Client: A binder for NirD, the small subunit of nitrite reductase from an unclassified Neptuniibacter, faces strands and loops that mix oily side chains with charged and polar ones. How can it cover the former without stripping water from the latter and leaving them unpartnered?

The target is: MTTIDSNAEWIDLCSKNDLIPHSGVAAMHEGQQIALFYIPEYENEIFAVGNNDPFSGSNVLSRGLIGDLQGEPMVASPLYKQHFSLSSGACIEEPDVSVPVWPARFVDDQVQIML

The starting minibinder, 65 residues long, is: SEKDELPNKAAEEVKKYVKENPVKNSAAGLKKATEEFLKQHPEFKEKPYLIPAAAFFFRKALAQQ

Computed backbone of the complex, before any changes:
Amino acid sequence: MTTIDSNAEWIDLCSKNDLIPHSGVAAMHEGQQIALFYIPEYENEIFAVGNNDPFSGSNVLSRGLIGDLQGEPMVASPLYKQHFSLSSGACIEEPDVSVPVWPARFVDDQVQIML
Amino acid sequence: SEKDELPNKAAEEVKKYVKENPVKNSAAGLKKATEEFLKQHPEFKEKPYLIPAAAFFFRKALAQQ
């Protein structure tokens, strides 16, 4: 059986002003490169996934093309076009591949993520 | 005041789910478990950040196998 670490806490990552609607930006926190996507049309509005594209090894997902598949927000890698869910991190084309995902929210004009 | 106990509650519910339901240690298993978990916990849709939180906690649980 697996044990879950319950030490997760919200941290301030950057200002909301650092984000561009319908676009991704890269942020760095303690060595972790995080792709942040601001998509106001979704109830969650803000999504955080790993910036590393597992197919290329390059930190490029923040530059990917944002899309929607049946209501689920997605990003397509700019290099090889695999699609990753911004909600779950799952790759559509390769079911055994995923990227990390972090909960994200806006609080008082700050972007917070849960680590 | 700004701290939110709901993520810890989600972590505890994921922990219970994993004890009662086998989760395949793969991206597909993660996706299936997260989707099934969210169907069982519709209250999490009222706090949109809890949808990725469920996925986050499942990913952490699988990484510790």

Consultant: We can take that swap by swap, comparing each trial with the current lead, at first the starting design, which has no reliable placement on NirD. The structures and outcomes are all model predictions, so experiments might show something different.

Client: What does valine in place of the binder's Ala61 do?

Consultant: Predicted affinity is about the same. Valine adds hydrophobic bulk to helix 4 but finds no lasting partner on the target, and the swap is not kept.

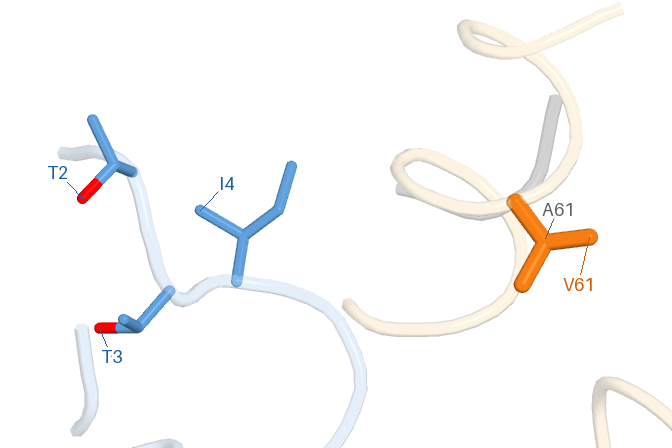
Valine in place of Ala61 near target Thr2, Thr3 and Ile4, with the old side chain gray, the new one orange and target residues blue. These views use one predicted model apiece and draw its polar contacts as dashes; a bond that most other predictions lack is treated as absent in the text.

Client: And histidine in place of Lys3, glutamine in place of Lys15 and leucine in place of Ala28?

Consultant: The set is computed to be neutral. Leu28 on helix 2 rests against target Pro95, while His3 and Gln15 on helix 1 only graze NirD. The starting design stays.

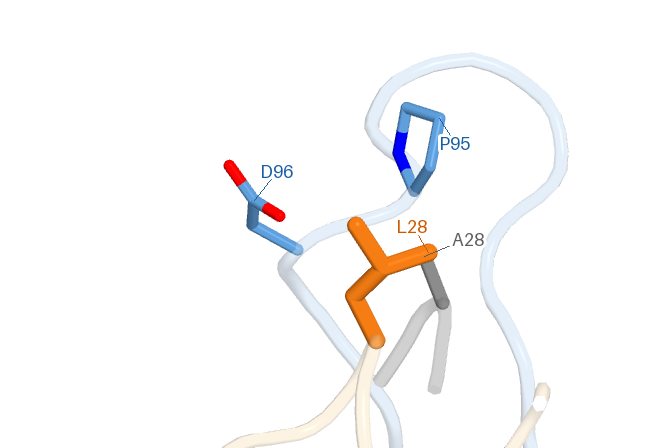
Leucine in place of Ala28, beside target Pro95 and Asp96.

Client: What about glycine in place of Ala28, glutamate in place of Pro48 and tyrosine in place of Lys60?

Consultant: They are computed to be unfavorable. Neither version docks convincingly, so contacts cannot explain the decline.

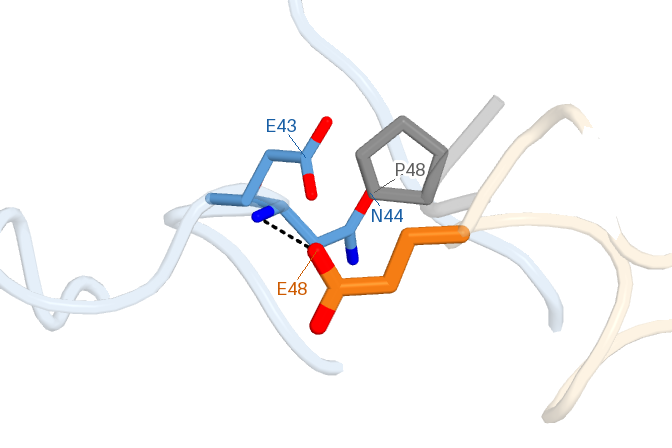
Glutamate in place of Pro48, with target Glu43 and Asn44.

Client: Arginine in place of Lys15, isoleucine in place of Arg59 and arginine in place of Ala61?

Consultant: Predicted affinity is lower. With these swaps on helices 1 and 4 the binder's position remains uncertain, and none can be singled out.

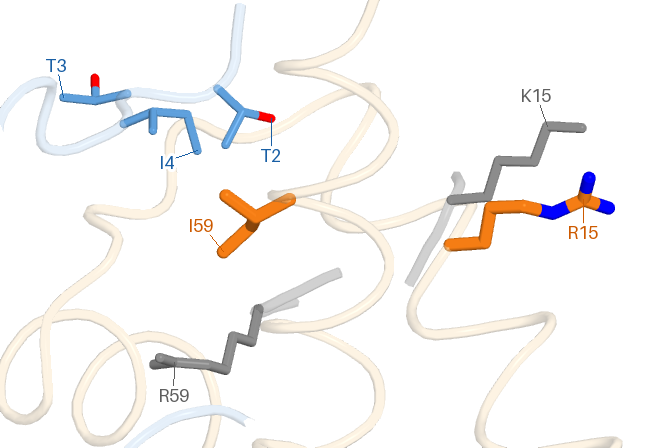
Isoleucine in place of Arg59 and arginine in place of Lys15 near target Thr2, Thr3 and Ile4, with the old binder overlaid on the new pose.

Client: How do phenylalanine in place of Asp4 and aspartate in place of Ala27 fare?

Consultant: The pair is predicted to be damaging. It moves a negative charge from helix 1 to helix 2, but there is no dependable interface to interpret.

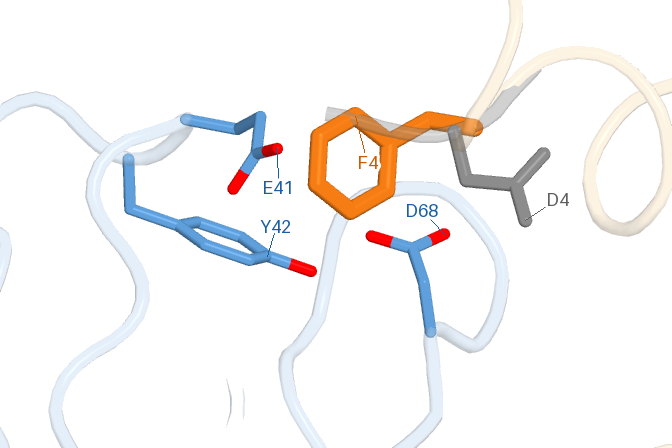
Phenylalanine in place of Asp4 near target Glu41, Tyr42 and Asp68, with the old binder overlaid on the new pose.

Client: Valine in place of Ala11, with arginine in place of Phe57?

Consultant: This too is computed to be unfavorable. Helix 4 trades an aromatic ring for a charge, though without a settled pose the cause is unclear.

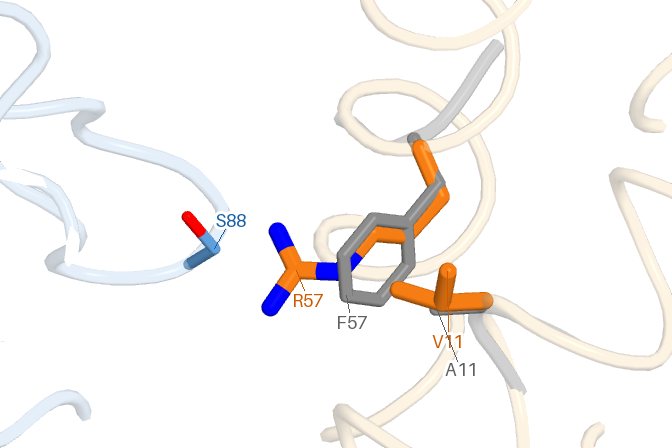
Arginine in place of Phe57 and valine in place of Ala11, with target Ser88 and the old binder overlaid on the new pose.

Client: What of arginine in place of Lys3, isoleucine in place of Pro7 and isoleucine in place of Ala61?

Consultant: Together they are predicted to stabilize the complex, and this becomes the current lead. On helix 1, Ile7 lies against target Trp10 and Met114, and Arg3 hydrogen-bonds to target Asn44. Ile61 meets target Ile4. Isoleucine plausibly suits the oily strand residues, and removing proline may steady the helix, but the three swaps share the credit.

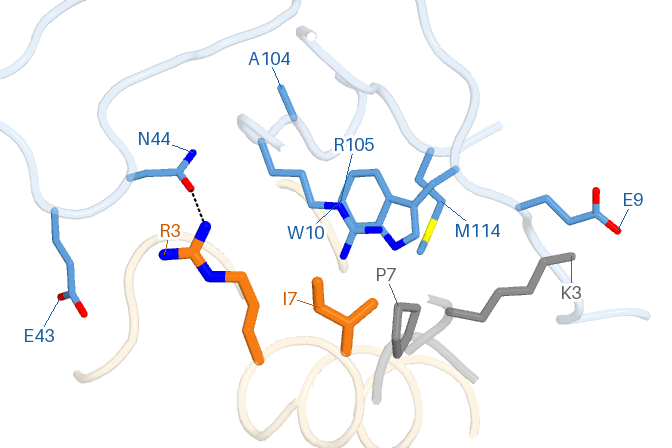
Isoleucine in place of Pro7 and arginine in place of Lys3, with target Trp10, Glu43, Asn44 and Met114.

Client: And valine in place of Ala10 alone?

Consultant: Predicted affinity is higher, so Val10 is carried forward. Neither residue keeps contact with NirD, yet binder Asp4 gains a hydrogen bond to target Trp10. The benefit may be indirect, through how helix 1 sits.

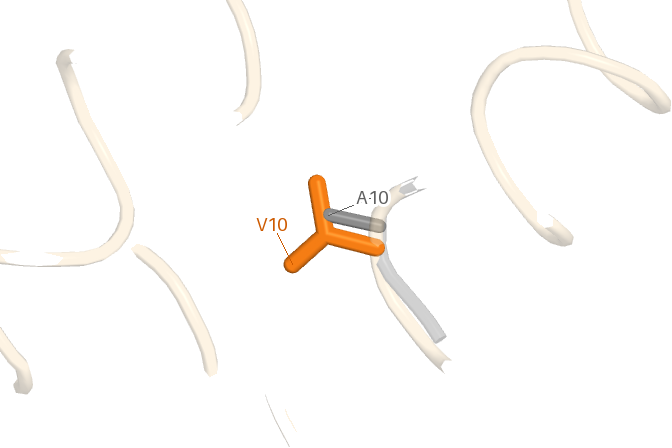
Valine in place of Ala10, with no target residue near enough to draw.

Client: What happens with arginine in place of Lys60?

Consultant: It is predicted to destabilize the complex. Lysine touches target Ser6, whereas arginine reaches target Ala8 and hydrogen-bonds to the Leu115 backbone. Meanwhile binder Lys15 leaves target Ile4, and binder Arg59 loses its hydrogen bond to the target's Val101 backbone. The rearrangement may cost more than it returns.

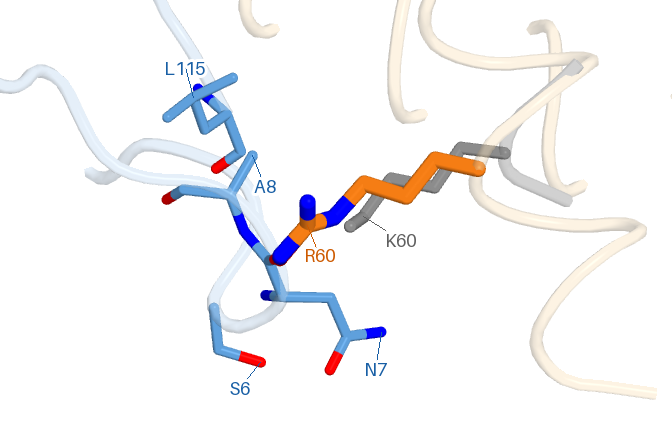
Arginine in place of Lys60, among target Ser6, Asn7, Ala8 and Leu115.

Client: Methionine in place of Pro48, alanine in place of Phe57 and isoleucine in place of Arg59?

Consultant: Predicted affinity is far lower, and the binder loses its defined position. In the current lead, Pro48 touches target Glu43, Phe57 covers target Met114, and Arg59 engages target Pro100 and Val101. Disturbing all these helix 4 contacts probably removes too much support.

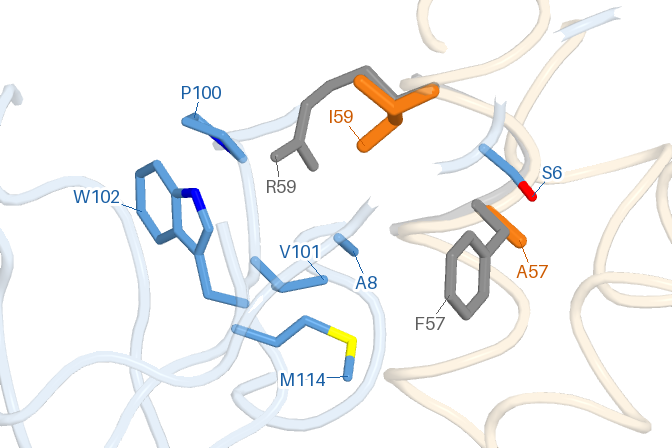
Isoleucine in place of Arg59 and alanine in place of Phe57, superimposed on the earlier pose near target Pro100, Val101 and Met114.

Client: How about histidine in place of Ile51 and phenylalanine in place of Lys60?

Consultant: The pair is predicted to be advantageous and joins the current lead. Phe60 lies against target Asn7 and Ala8, while His51 only brushes target Ser87, where isoleucine sits snugly. Binder Tyr49 and Ala55 pick up target Glu43 and Ser88, respectively, although Asp4's bond to Trp10 and Pro48's contact with Glu43 disappear. Helix 4 may be seated better overall.

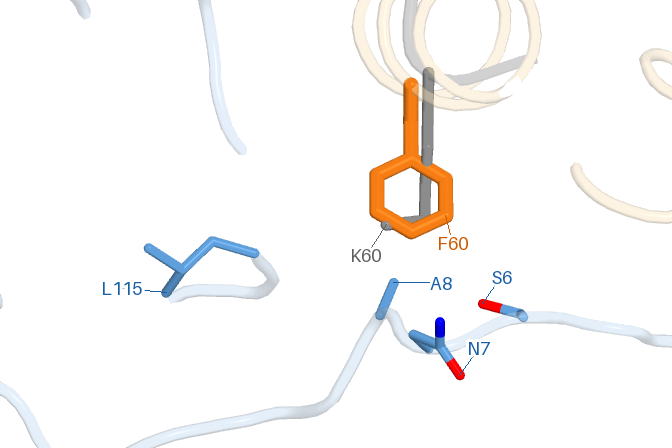
Phenylalanine in place of Lys60, beside target Ser6, Asn7, Ala8 and Leu115.

Client: Leucine in place of Asp4, with histidine in place of Ala28?

Consultant: These are computed to be strongly unfavorable, leaving no trustworthy pose. Leucine cannot replace Asp4's salt bridge with target Arg105, and histidine may crowd the spot where little Ala28 meets target Asp96. Either could be responsible.

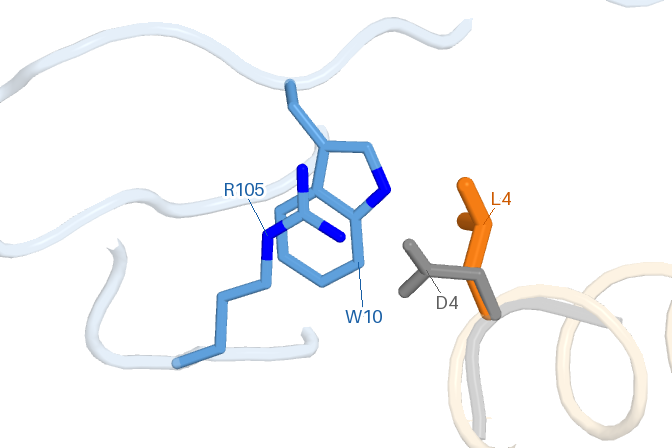
Leucine in place of Asp4, superimposed on the earlier pose near target Trp10 and Arg105.

Client: What does glutamine in place of Phe60 do?

Consultant: It is predicted to be tolerated, with no real change, so Phe60 stays. Glutamine lets go of target Asn7 and Ala8, and binder Tyr49 leaves target Glu43. However, Asp4 regains target Trp10, Ile61 meets target Ile4, and Arg59 switches its hydrogen bond from target Val101 to Ser98. The ring appears dispensable, perhaps because other contacts compensate.

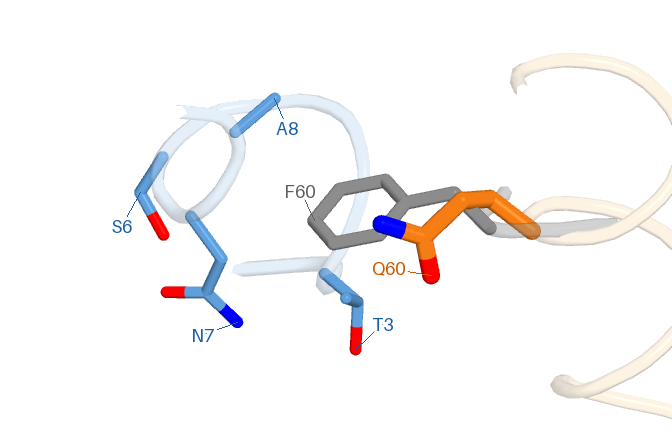
Glutamine in place of Phe60, with target Thr3, Ser6, Asn7 and Ala8.

Client: And leucine in place of Arg3, leucine in place of Lys31 and aspartate in place of Pro52?

Consultant: They are predicted to destabilize the complex severely, and the docking becomes uncertain. Beforehand, Arg3 skims target Glu43 and Asn44, Lys31 leans on target Ala90, and Pro52 on target Ser87. Losing positive charge while adding a carboxylate may be a poor match for the site's acidic loops.

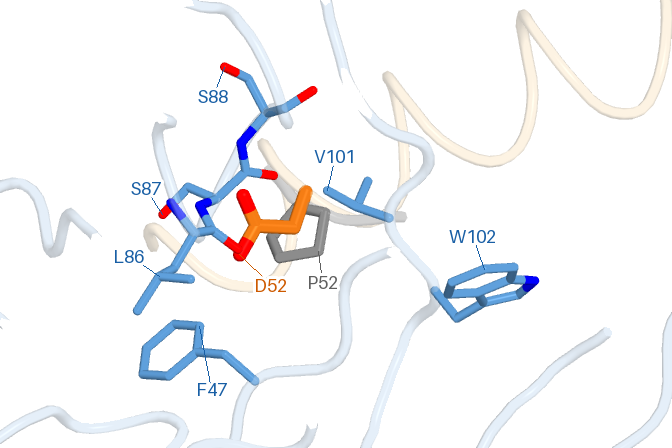
Aspartate in place of Pro52, superimposed on the earlier pose near target Phe47, Ser87 and Trp102.

Client: What about just leucine in place of Arg59?

Consultant: That is predicted to be highly damaging, with no clear binding position left. Arginine lies along target Pro100 and donates a hydrogen bond to the Val101 backbone. The Gln60 trial gives up that bond without harm, so arginine's reach, charge or general capacity for hydrogen bonding probably matters more than one particular partner.

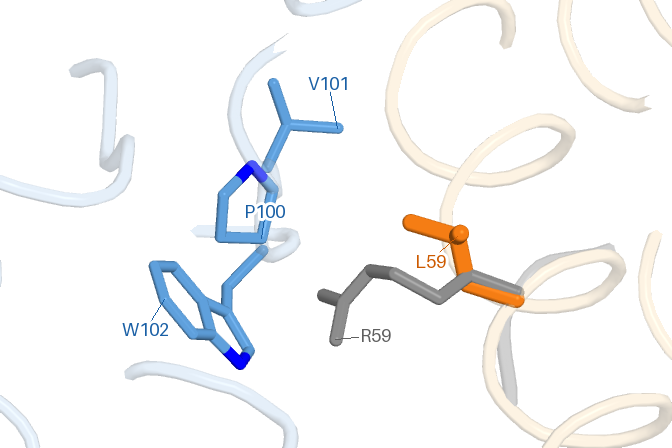
Leucine in place of Arg59, superimposed on the earlier pose near target Pro100, Val101 and Trp102.

Client: Methionine in place of Pro52?

Consultant: Predicted affinity is much lower. Proline contacts target Ser87, while methionine also reaches target Phe47, Val101, Trp102 and Pro103, and new polar contacts appear, including a salt bridge from binder Lys47 to target Glu43. These gains do not explain the result. Proline's rigidity may help shape helix 4.

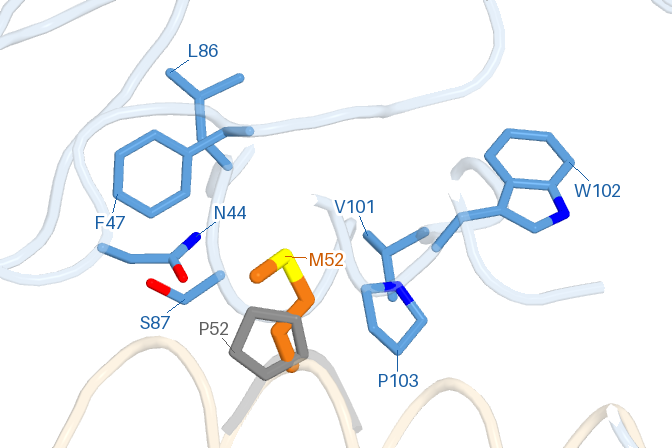
Methionine in place of Pro52, among target Phe47, Ser87, Val101, Trp102 and Pro103.

Client: How do arginine in place of Phe56 and histidine in place of Phe60 fare?

Consultant: They are computed to be very unfavorable. Phe56 nestles among target Ala8, Trp102, Pro103, Met114 and Leu115. Arg56 retains only part of that packing, despite a salt bridge to target Glu9, and His60 holds no steady contact. The binder shifts, pulling Ile7 off target Met114 and Ala27 off target Val97. Since position 60 can do without phenylalanine, the likelier culprit is the charge placed on this hydrophobic patch.

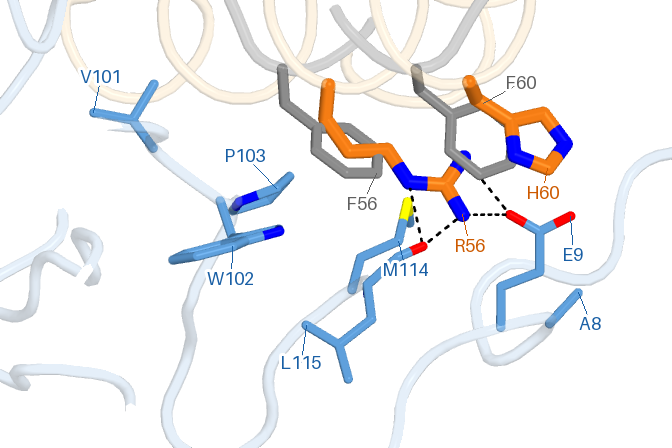
Arginine in place of Phe56 and histidine in place of Phe60, with target Glu9, Trp102, Pro103, Met114 and Leu115.

Client: Leucine in place of Thr34, aspartate in place of Glu35 and arginine in place of Phe60?

Consultant: This combination is computed to be favorable and becomes the current lead. On helix 2, Leu34 reaches target Ser88 where threonine has no stable contact, while position 35 stays unengaged. Arg60 keeps the packing against target Asn7 and Ala8 and adds a hydrogen bond to the Asn7 backbone. Ala28 gains target Pro95, and Arg59 loses its Val101 bond. Arg60 alone is predicted to be damaging in the earlier trial against lysine, so the gain may depend on its companions or the changed background.

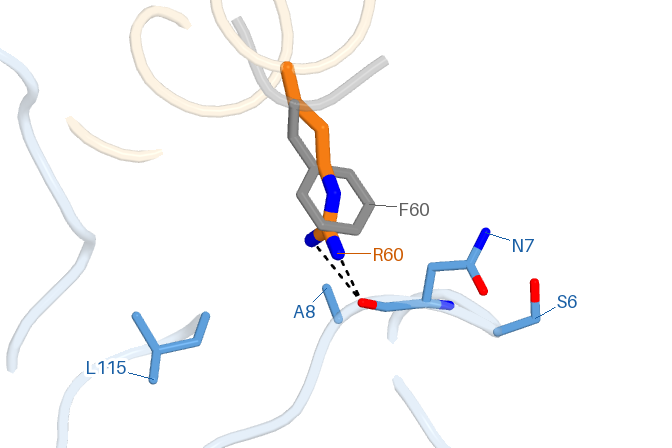
Arginine in place of Phe60, beside target Ser6, Asn7, Ala8 and Leu115.

Client: Which design is best overall?

Consultant: That one, with predicted affinity far above the start and a confidently modelled interface. It carries Arg3, Ile7, Val10, Leu34, Asp35, His51, Arg60 and Ile61.

Its sequence is: SERDELINKVAEEVKKYVKENPVKNSAAGLKKALDEFLKQHPEFKEKPYLHPAAAFFFRRILAQQ

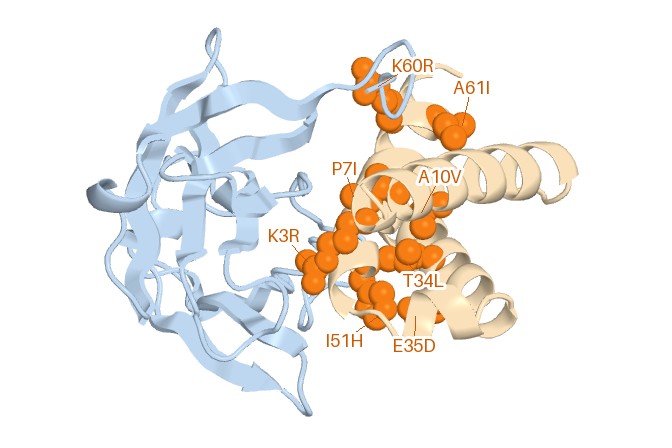
The final complex, with NirD pale blue, the binder pale orange and side chains that differ from the start as orange spheres.

Client: So what does this target want from a binder?

Consultant: The predictions favor a hydrophobic center, with binder Ile7, Phe56 and Phe57 gathered around target Met114, Ile7 also covering Trp10 and Phe56 covering Trp102 and Pro103. At the edge they favor complementary charges, binder Asp4 against target Arg105 and Arg3 against Glu43. Helix 2 meets the target's loops through small residues at 27 and 28 and longer ones at 31 and 34. Much of this is inferred from grouped swaps. Single swaps support valine at 10, proline at 52 and arginine at 59, while the preference at 60 seems to depend on context.

The predictions argue against charging the aromatic center, replacing Asp4 or Arg59 with oily side chains, and giving up Pro52, even for a residue that touches more of the target.